# Antibody Fv variants against a Trypanosoma acyl-CoA binding protein

The target was a putative acyl-CoA binding protein from Trypanosoma.

Target sequence: MVEETLDEKFQRLSKTLGVKATRPRMSIQTKLDLYGLWHQATGGPVKTPKPSRVNVVASTKWNARKKYEKLSKDEAKRKFVELAEKVVPPSNL

Starting Fv, with the heavy and light chains each numbered sequentially: VH: QVQLVESGGGVVRPGRSLRLSCAASGFTFSSHDMNWVRQAPGKGLEWVAYIASGGSQKYYRDSVKGRFTISRDDSKNTLYLQMNSLRTEDTAVYYCARFLFGYNTKPKPPKDGDVWGLGTTVTVSS VL: DIVMTQSPLSLSVTPGEPASISCRSSQSLKFFFDQNALDWYLQKPGHSPQLLIYLASKRYSGVPDRFSGSGSGTEYTLKISRVEAEDVGVYYCMQRVDFPYTFGQGTKLEIK

In silico complex, binder last:
Amino acid sequence: MVEETLDEKFQRLSKTLGVKATRPRMSIQTKLDLYGLWHQATGGPVKTPKPSRVNVVASTKWNARKKYEKLSKDEAKRKFVELAEKVVPPSNL
Amino acid sequence: QVQLVESGGGVVRPGRSLRLSCAASGFTFSSHDMNWVRQAPGKGLEWVAYIASGGSQKYYRDSVKGRFTISRDDSKNTLYLQMNSLRTEDTAVYYCARFLFGYNTKPKPPKDGDVWGLGTTVTVSS
Amino acid sequence: DIVMTQSPLSLSVTPGEPASISCRSSQSLKFFFDQNALDWYLQKPGHSPQLLIYLASKRYSGVPDRFSGSGSGTEYTLKISRVEAEDVGVYYCMQRVDFPYTFGQGTKLEIK
């Protein structure tokens, strides 16, 4: 069995989590952590100013990214894969 | 060279069956999701079916559910579409396709790029 | 099912002039991570489709920079800054946010 690279795992797990039909159930905090780690891994630290607190959705997403701003892209990618593997079920035959 | 080659098309009567094959080469077939897309003569593109890498998840357009079965044999680098109970509206060119994965912002062809075959023609007529 | 509506369905353009094709979806095409899961394909006469733009705005490998995409949510646009003879064919938008994946009706581009 050929083992996937980190990049291959990242892309596969990102796909599964991104598509509604394949996304497993998970806690809101796990969703936010995956969101923040994904953006840190792909685009680096959040660069926009903190949104107004009245925009709850934007503020929550901004905070999720801010949480991981000190991770390198590679560190964020590894943590994303680790967390995603806990919630994405393995393939069945 | 990354390549997808479809075969198995033909002319059949309604109610009959055909099995399409898609031979993949130039990439690690087993690690990629695959799709079938069809195009009726003079018409637009229509997605038909999807199978995940590993084969555990399959999805179909409603009009083919229960009649068509997508499958894969990773040891032969081959994707299949079993088409039963064919209808005249199934007449189309059938393409085998590897789509980009949706949130891959930096695909690296040929490894994970978008790839389509040339298609194989299925004609269902009485 | 997410309905994809293209306009115009046909376009006749003088070489060197710009062209613009719009695609509207019945639902938001945003993925979980906020990317817009909208791709643009060109099908040249006698050929299989080829990817031009992915995730609404990113040019696929080998695609000339005269092609650009924009939009978010439910409204998307493909622009060709200067149409060339090789751009003839049918353009499709496709959504990949949810199954079934769906295409627009196609926009046929011809040279005047």

All structures and binding effects described here were computed, not measured.

## The aromatic residues of CDR-H3 and CDR-L1

The first mutant, heavy F101Y with light D98E, had lower predicted affinity than the starting Fv, which remained the template. Heavy F101 had rested against target Q11 and K15, while light D98 only grazed target K20 and A21. An added hydroxyl and a longer acidic side chain are modest changes, but the mutant could not be placed reliably on the target, so its contacts offered no explanation.

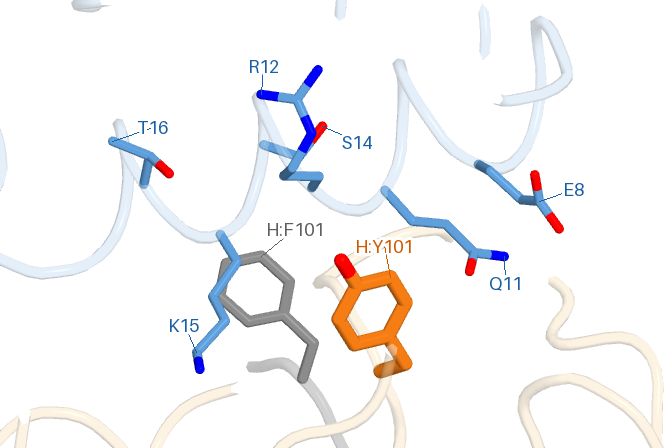
Heavy F101Y near target Q11, R12 and K15, with the old side chain in gray, the new one in orange and target residues in blue. Throughout, dashed lines are the polar contacts of just the one model drawn; a bond that most other predictions lack is treated as absent in the text.

Heavy S56G with light F32Y was predicted to diminish binding. Heavy S56 had only brushed target S91, whereas light F32 lay against target R23 and K31, whose long aliphatic stems can suit a phenyl ring. The new binding geometry was uncertain. The hydroxyl may have fitted poorly, or glycine may have loosened CDR-H2.

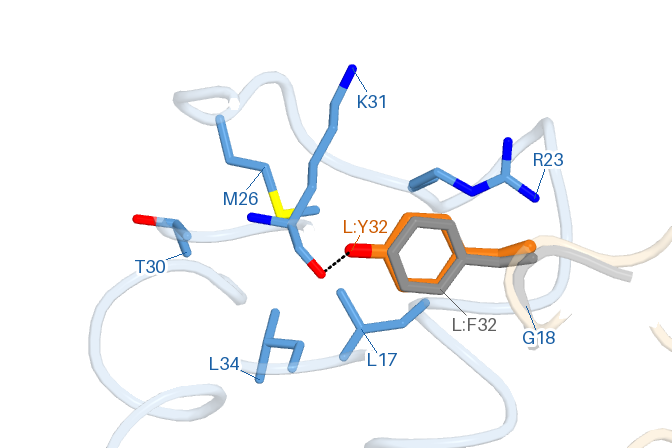
Light F32Y among target L17, R23, K31 and L34.

Predicted affinity also fell when light F32Y was paired with heavy Y103S. Heavy Y103 had covered target S14, K15 and G18 and hydrogen-bonded to the G18 backbone. Serine keeps a hydroxyl but has neither the reach nor the flat surface of tyrosine. No dependable pose emerged, and light F32Y could have shared the blame.

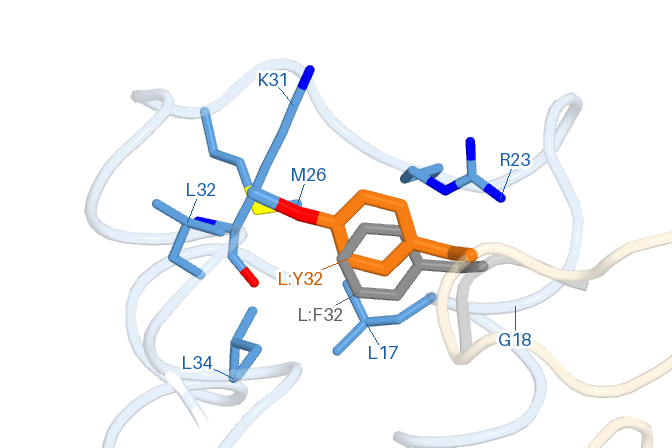
Light F32Y beside target R23, M26 and K31.

Heavy Y103A with light D34M was expected to be a weaker binder. Alanine removed the ring at heavy 103, and methionine replaced a carboxylate that had hydrogen-bonded to target Y35 and formed a salt bridge with target K61. Either loss could plausibly have been costly, though the modelled complex was too uncertain to show what remained.

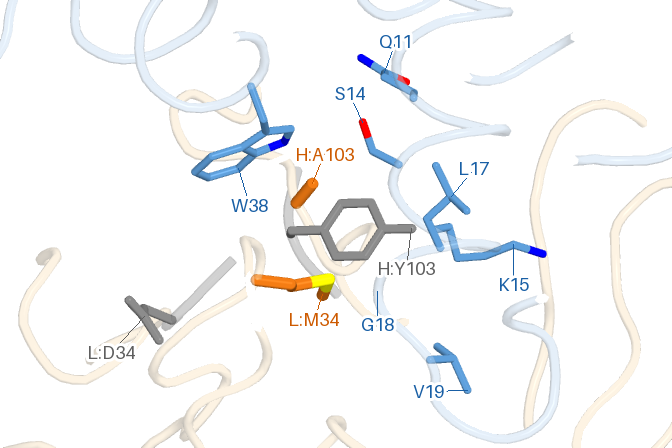
Heavy Y103A and light D34M, with target S14, K15, G18 and W38.

With light F32T/F33M, predicted affinity was lower. Light F33 had sat in a largely hydrophobic pocket formed by target S14, L17, Y35, W38 and F80, its backbone hydrogen-bonded to target H39. Removing both neighbouring rings probably took too much packing surface from CDR-L1, although there was no reliable pose to confirm this.

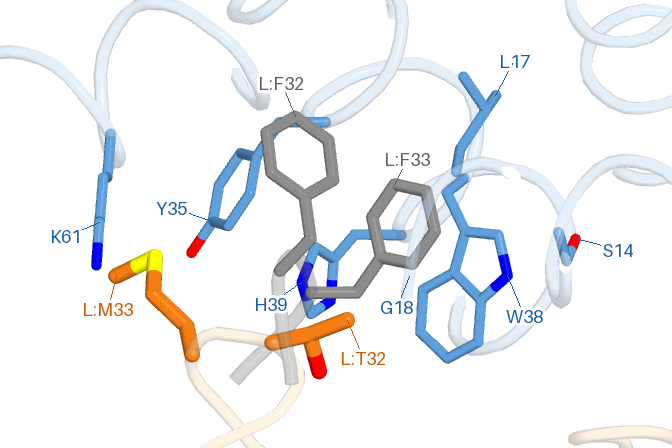
Light F32T/F33M laid onto the template's pose, near target L17, Y35, W38 and H39.

## Around target K15, G18 and A21

Heavy D33Y/K108H with light F99V was predicted to diminish binding. Tyrosine removed the charge with which heavy D33 had paired with target K15, and valine shortened a side chain that had leaned on target V19 and A21. Heavy K108 had no stable target contact, making the other changes likelier causes. The mutant's placement was unresolved.

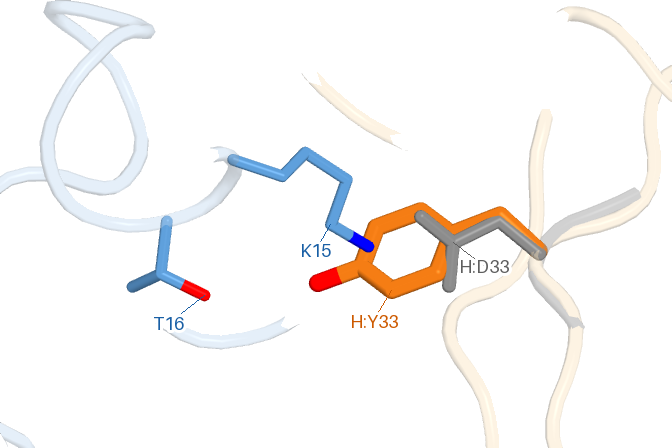
Heavy D33Y overlaid on the template's pose, beside target K15 and T16.

Light F31W/F33M left predicted affinity about the same, and the template was kept. Light W31 packed against target G18, which phenylalanine had only skimmed. Light M33 lost target S14 and L17 but reached L34, retaining Y35, W38, F80 and the bond to H39. A backbone hydrogen bond also appeared between light V97 and target K20. Methionine was therefore tolerable in the pocket here, perhaps because light F32 was intact or because the new contacts compensated.

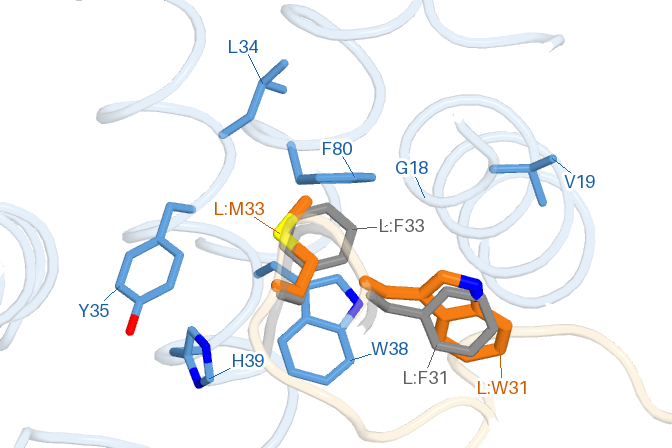
Light F31W/F33M with target G18, L34, Y35, W38 and F80.

Predicted affinity rose with heavy F101N and light F99Y, and this mutant became the template. Heavy N101 still touched target Q11 and K15, and its amide added a hydrogen bond to the Q11 backbone that a phenyl ring could not make. Light Y99 kept the packing on target V19 and A21. The new bond was a plausible source of the gain, but neither change was tested alone.

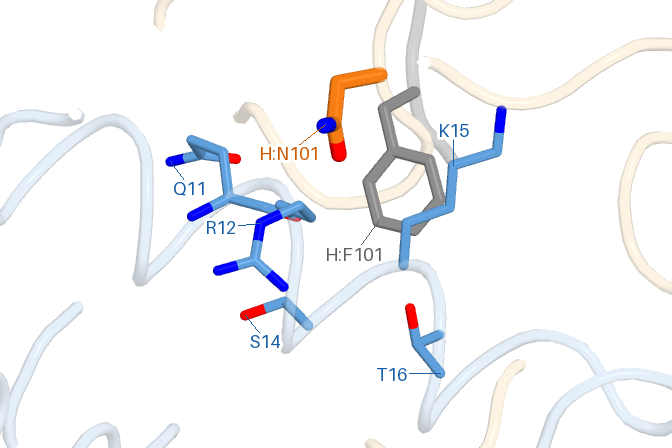
Heavy F101N alongside target Q11, R12 and K15.

## The target W38 pocket and the Q11 helix

Light F33W/Y99W was expected to bind more weakly than the new template. Light F33 had been enclosed by target residues including L17, L34, W38 and F80, and light Y99 had lain over target V19 and A21. An indole may have been too bulky at either site, but no trustworthy pose was obtained to show a clash.

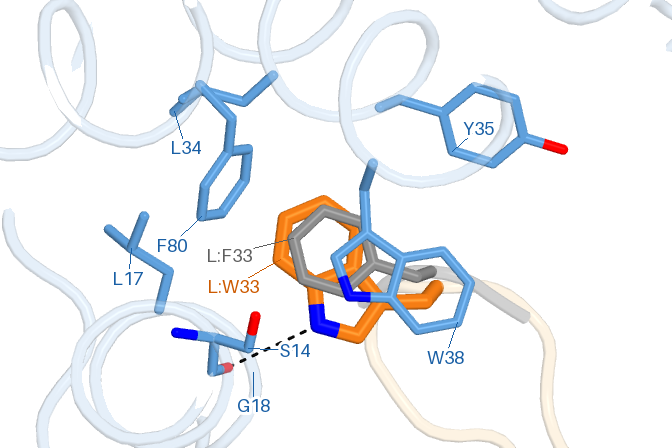
Light F33W amid target L17, Y35, W38 and F80.

Heavy Q57E/N101Y with light F31N was predicted to boost binding greatly, and all three changes were carried forward. Heavy Y101 gave up the backbone bond to target Q11 and the contact with K15, lying instead along Q11 and R12. Heavy E57 still only grazed target T22, and light N31 continued to touch target G18. Elsewhere, heavy Y50 regained a hydrogen bond to target K15 seen in the starting Fv, light F32 reached target L17, and light F33 lost target Y35.

These shifts suggested a subtle reseating of the interface but did not clearly explain so large a gain. Heavy Y101 had also been in the first mutant, with the opposite outcome, so the accompanying residues evidently mattered.

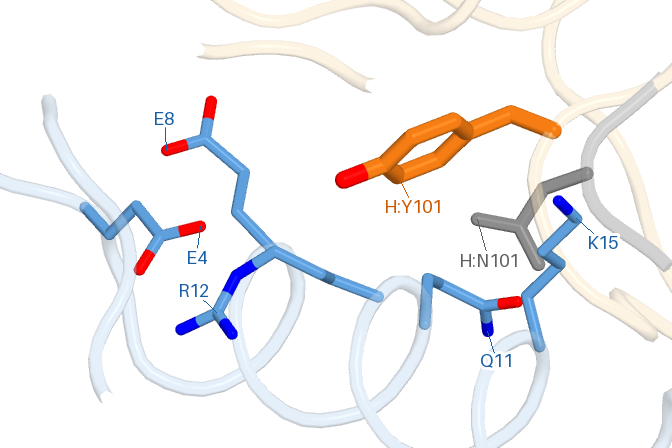
Heavy N101Y near target E8, Q11, R12 and K15.

Predicted affinity fell sharply with heavy T105Y and light F33L. Heavy Y105 gained contact with target Q11, where threonine had no steady partner. Light L33, however, kept only target W38 and the backbone bond to H39, losing S14, L17, G18 and F80. The underfilled pocket was the likelier cause: branched leucine is hydrophobic, but apparently lacked the reach of phenylalanine or the more extended methionine.

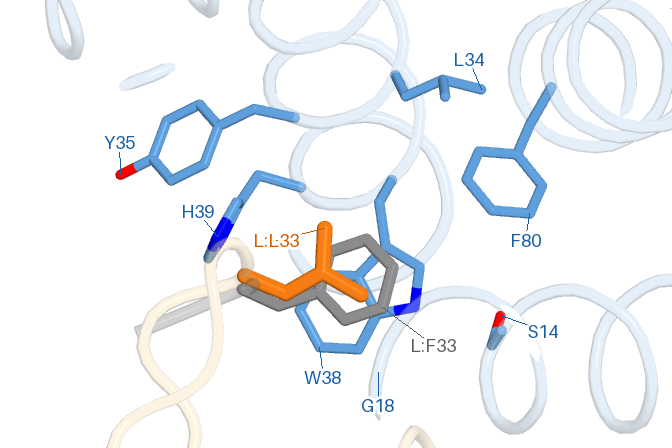
Light F33L with target S14, G18, W38, H39 and F80.

Heavy Y101R with light V97M made little difference to predicted affinity and was not adopted. Heavy R101 stayed on target Q11 and exchanged the R12 contact for a salt bridge to E8, while heavy Y50 gained packing on target K15. Surface salt bridges often barely repay the cost of shedding water, which may have applied here. Light M97 preserved the bond to target K20, as was reasonable for an interaction between backbones.

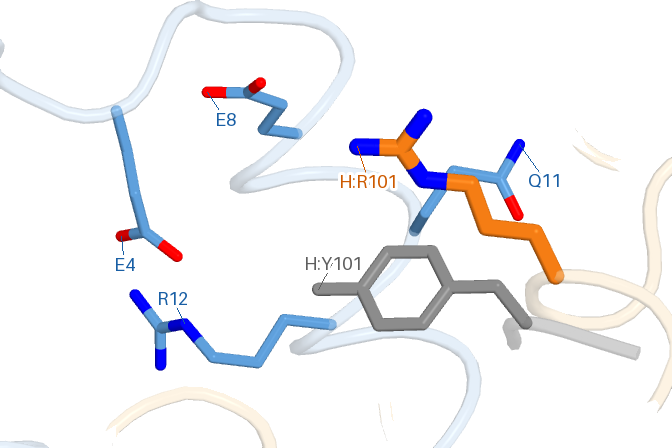
Heavy Y101R beside target E4, E8, Q11 and R12.

## CDR-H2, light 33 and heavy 101

Heavy Y50F with light F33Y/D98T was expected to be a far weaker binder. Heavy F50 touched target K15 but could no longer hydrogen-bond to it. Light Y33 bonded to the target S14 backbone and held on to G18, W38 and H39, yet lost the hydrophobic L17 and F80. Light T98 kept a hydrogen bond to the target A21 backbone but lost the packing that aspartate made on K20 in this template. New contacts from heavy Y103 to target W38 and from light F32 to target Y35 seemingly did not make up for these losses.

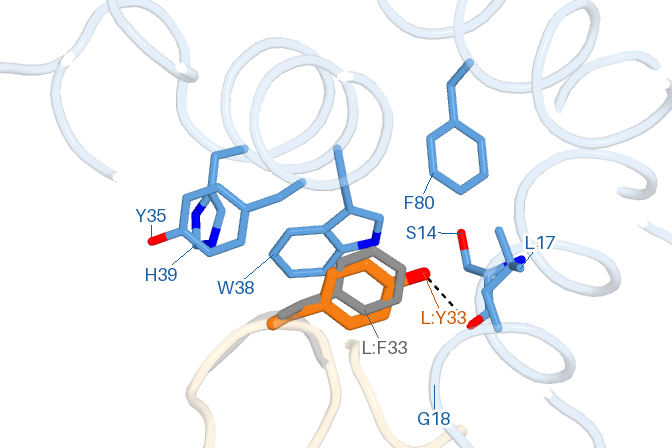
Light F33Y among target S14, L17, Y35, W38 and F80.

When light F33Y was combined with heavy E57Q instead, predicted affinity was essentially unchanged, and the template stayed. Light Y33 made the same trade as before, heavy Y103 again reached target W38, and heavy 57 remained marginal at target T22. Heavy Y50 lost its bond to target K15, and light F32 lost target L17. Neither light Y33 nor the missing K15 bond therefore seemed enough to explain the previous large drop, which pointed to light D98T, another effect of heavy Y50F, or the combination.

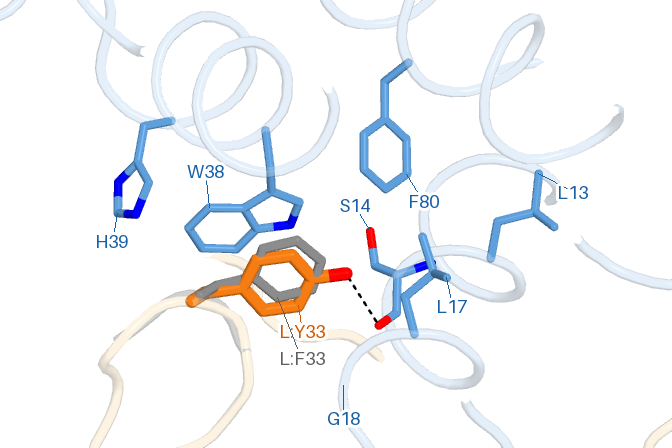
Light F33Y near target L13, S14, G18, W38 and H39.

Heavy A52N/Y101N had higher predicted affinity and became the template. Heavy 52 made no persistent target contact as either residue. Heavy N101 touched target Q11 but lost R12, and its earlier backbone bond did not return. Heavy T105 gained contact with target T42, while heavy Y50 lost its bond to target K15. The contacts did not readily explain the improvement; the asparagines may have influenced how the heavy loops settled.

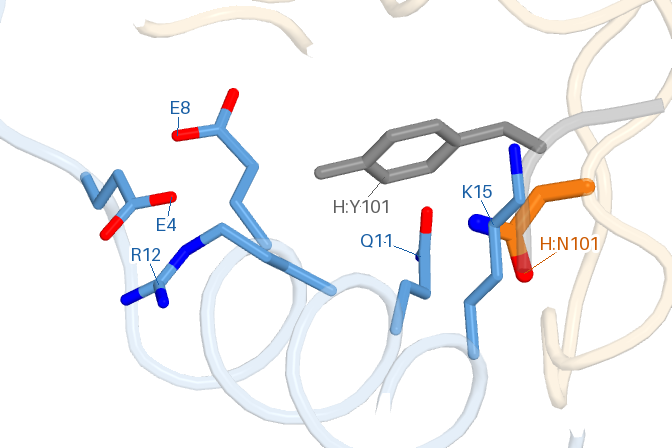
Heavy Y101N alongside target E8, Q11, R12 and K15.

Heavy N101S with light F33Y was predicted to diminish binding. The shorter heavy S101 scarcely reached target Q11, and light Y33 again swapped target L17 and F80 for a bond to the S14 backbone. Heavy Y103 also lost target S14 and K15, and heavy T105 lost target T42. Since light Y33 had been tolerated once, a loosened CDR-H3 was a reasonable, though unproven, explanation.

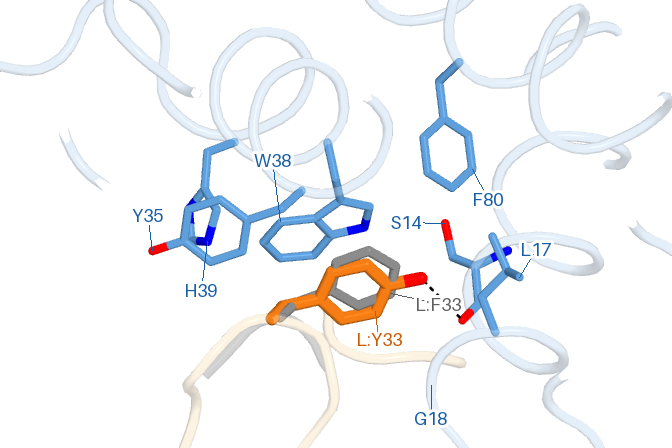
Light F33Y beside target S14, L17, G18, W38 and F80.

## The interface as a whole

The best design was the template that resulted from heavy A52N/Y101N. It differed from the starting Fv by heavy A52N/Q57E/F101N and light F31N/F99Y, had far higher predicted affinity, and its interface was modelled with confidence.

Its sequence: VH: QVQLVESGGGVVRPGRSLRLSCAASGFTFSSHDMNWVRQAPGKGLEWVAYINSGGSEKYYRDSVKGRFTISRDDSKNTLYLQMNSLRTEDTAVYYCARFLNGYNTKPKPPKDGDVWGLGTTVTVSS VL: DIVMTQSPLSLSVTPGEPASISCRSSQSLKNFFDQNALDWYLQKPGHSPQLLIYLASKRYSGVPDRFSGSGSGTEYTLKISRVEAEDVGVYYCMQRVDYPYTFGQGTKLEIK

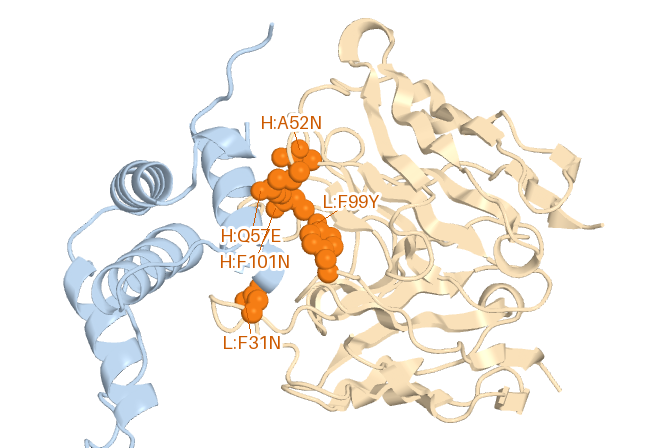
The whole complex, with the target in pale blue, the Fv in pale orange and side chains that differ from the start as orange spheres.

On the light chain, the predictions favored phenylalanine at 33, reaching target L17, W38 and F80. Methionine and tyrosine were tolerated there only in some combinations, and mutants carrying leucine or tryptophan fared worse. They also favored keeping light F32 against target R23 and K31, and an acidic light D34 for target Y35 and K61. In CDR-L3, light V97 and D98 bonded to the target backbone at K20 and A21, and a tyrosine-sized ring at light 99 covered V19 and A21.

On the heavy chain, they favored an acidic D33 opposite target K15 and the Y103 ring across target S14, K15 and G18, supported by heavy Y59 at target A21 and T22 and heavy S56 at target S91 and N92. Heavy 101 accepted asparagine, tyrosine or arginine depending on context, each in contact with target Q11.

Because every mutant combined changes, these assignments remained inferences. Taken together, the predictions argued against shrinking the central aromatic residues, overfilling the pocket or removing the carboxylates that faced target lysines, and against assuming that an extra hydrogen bond or salt bridge would repay lost packing.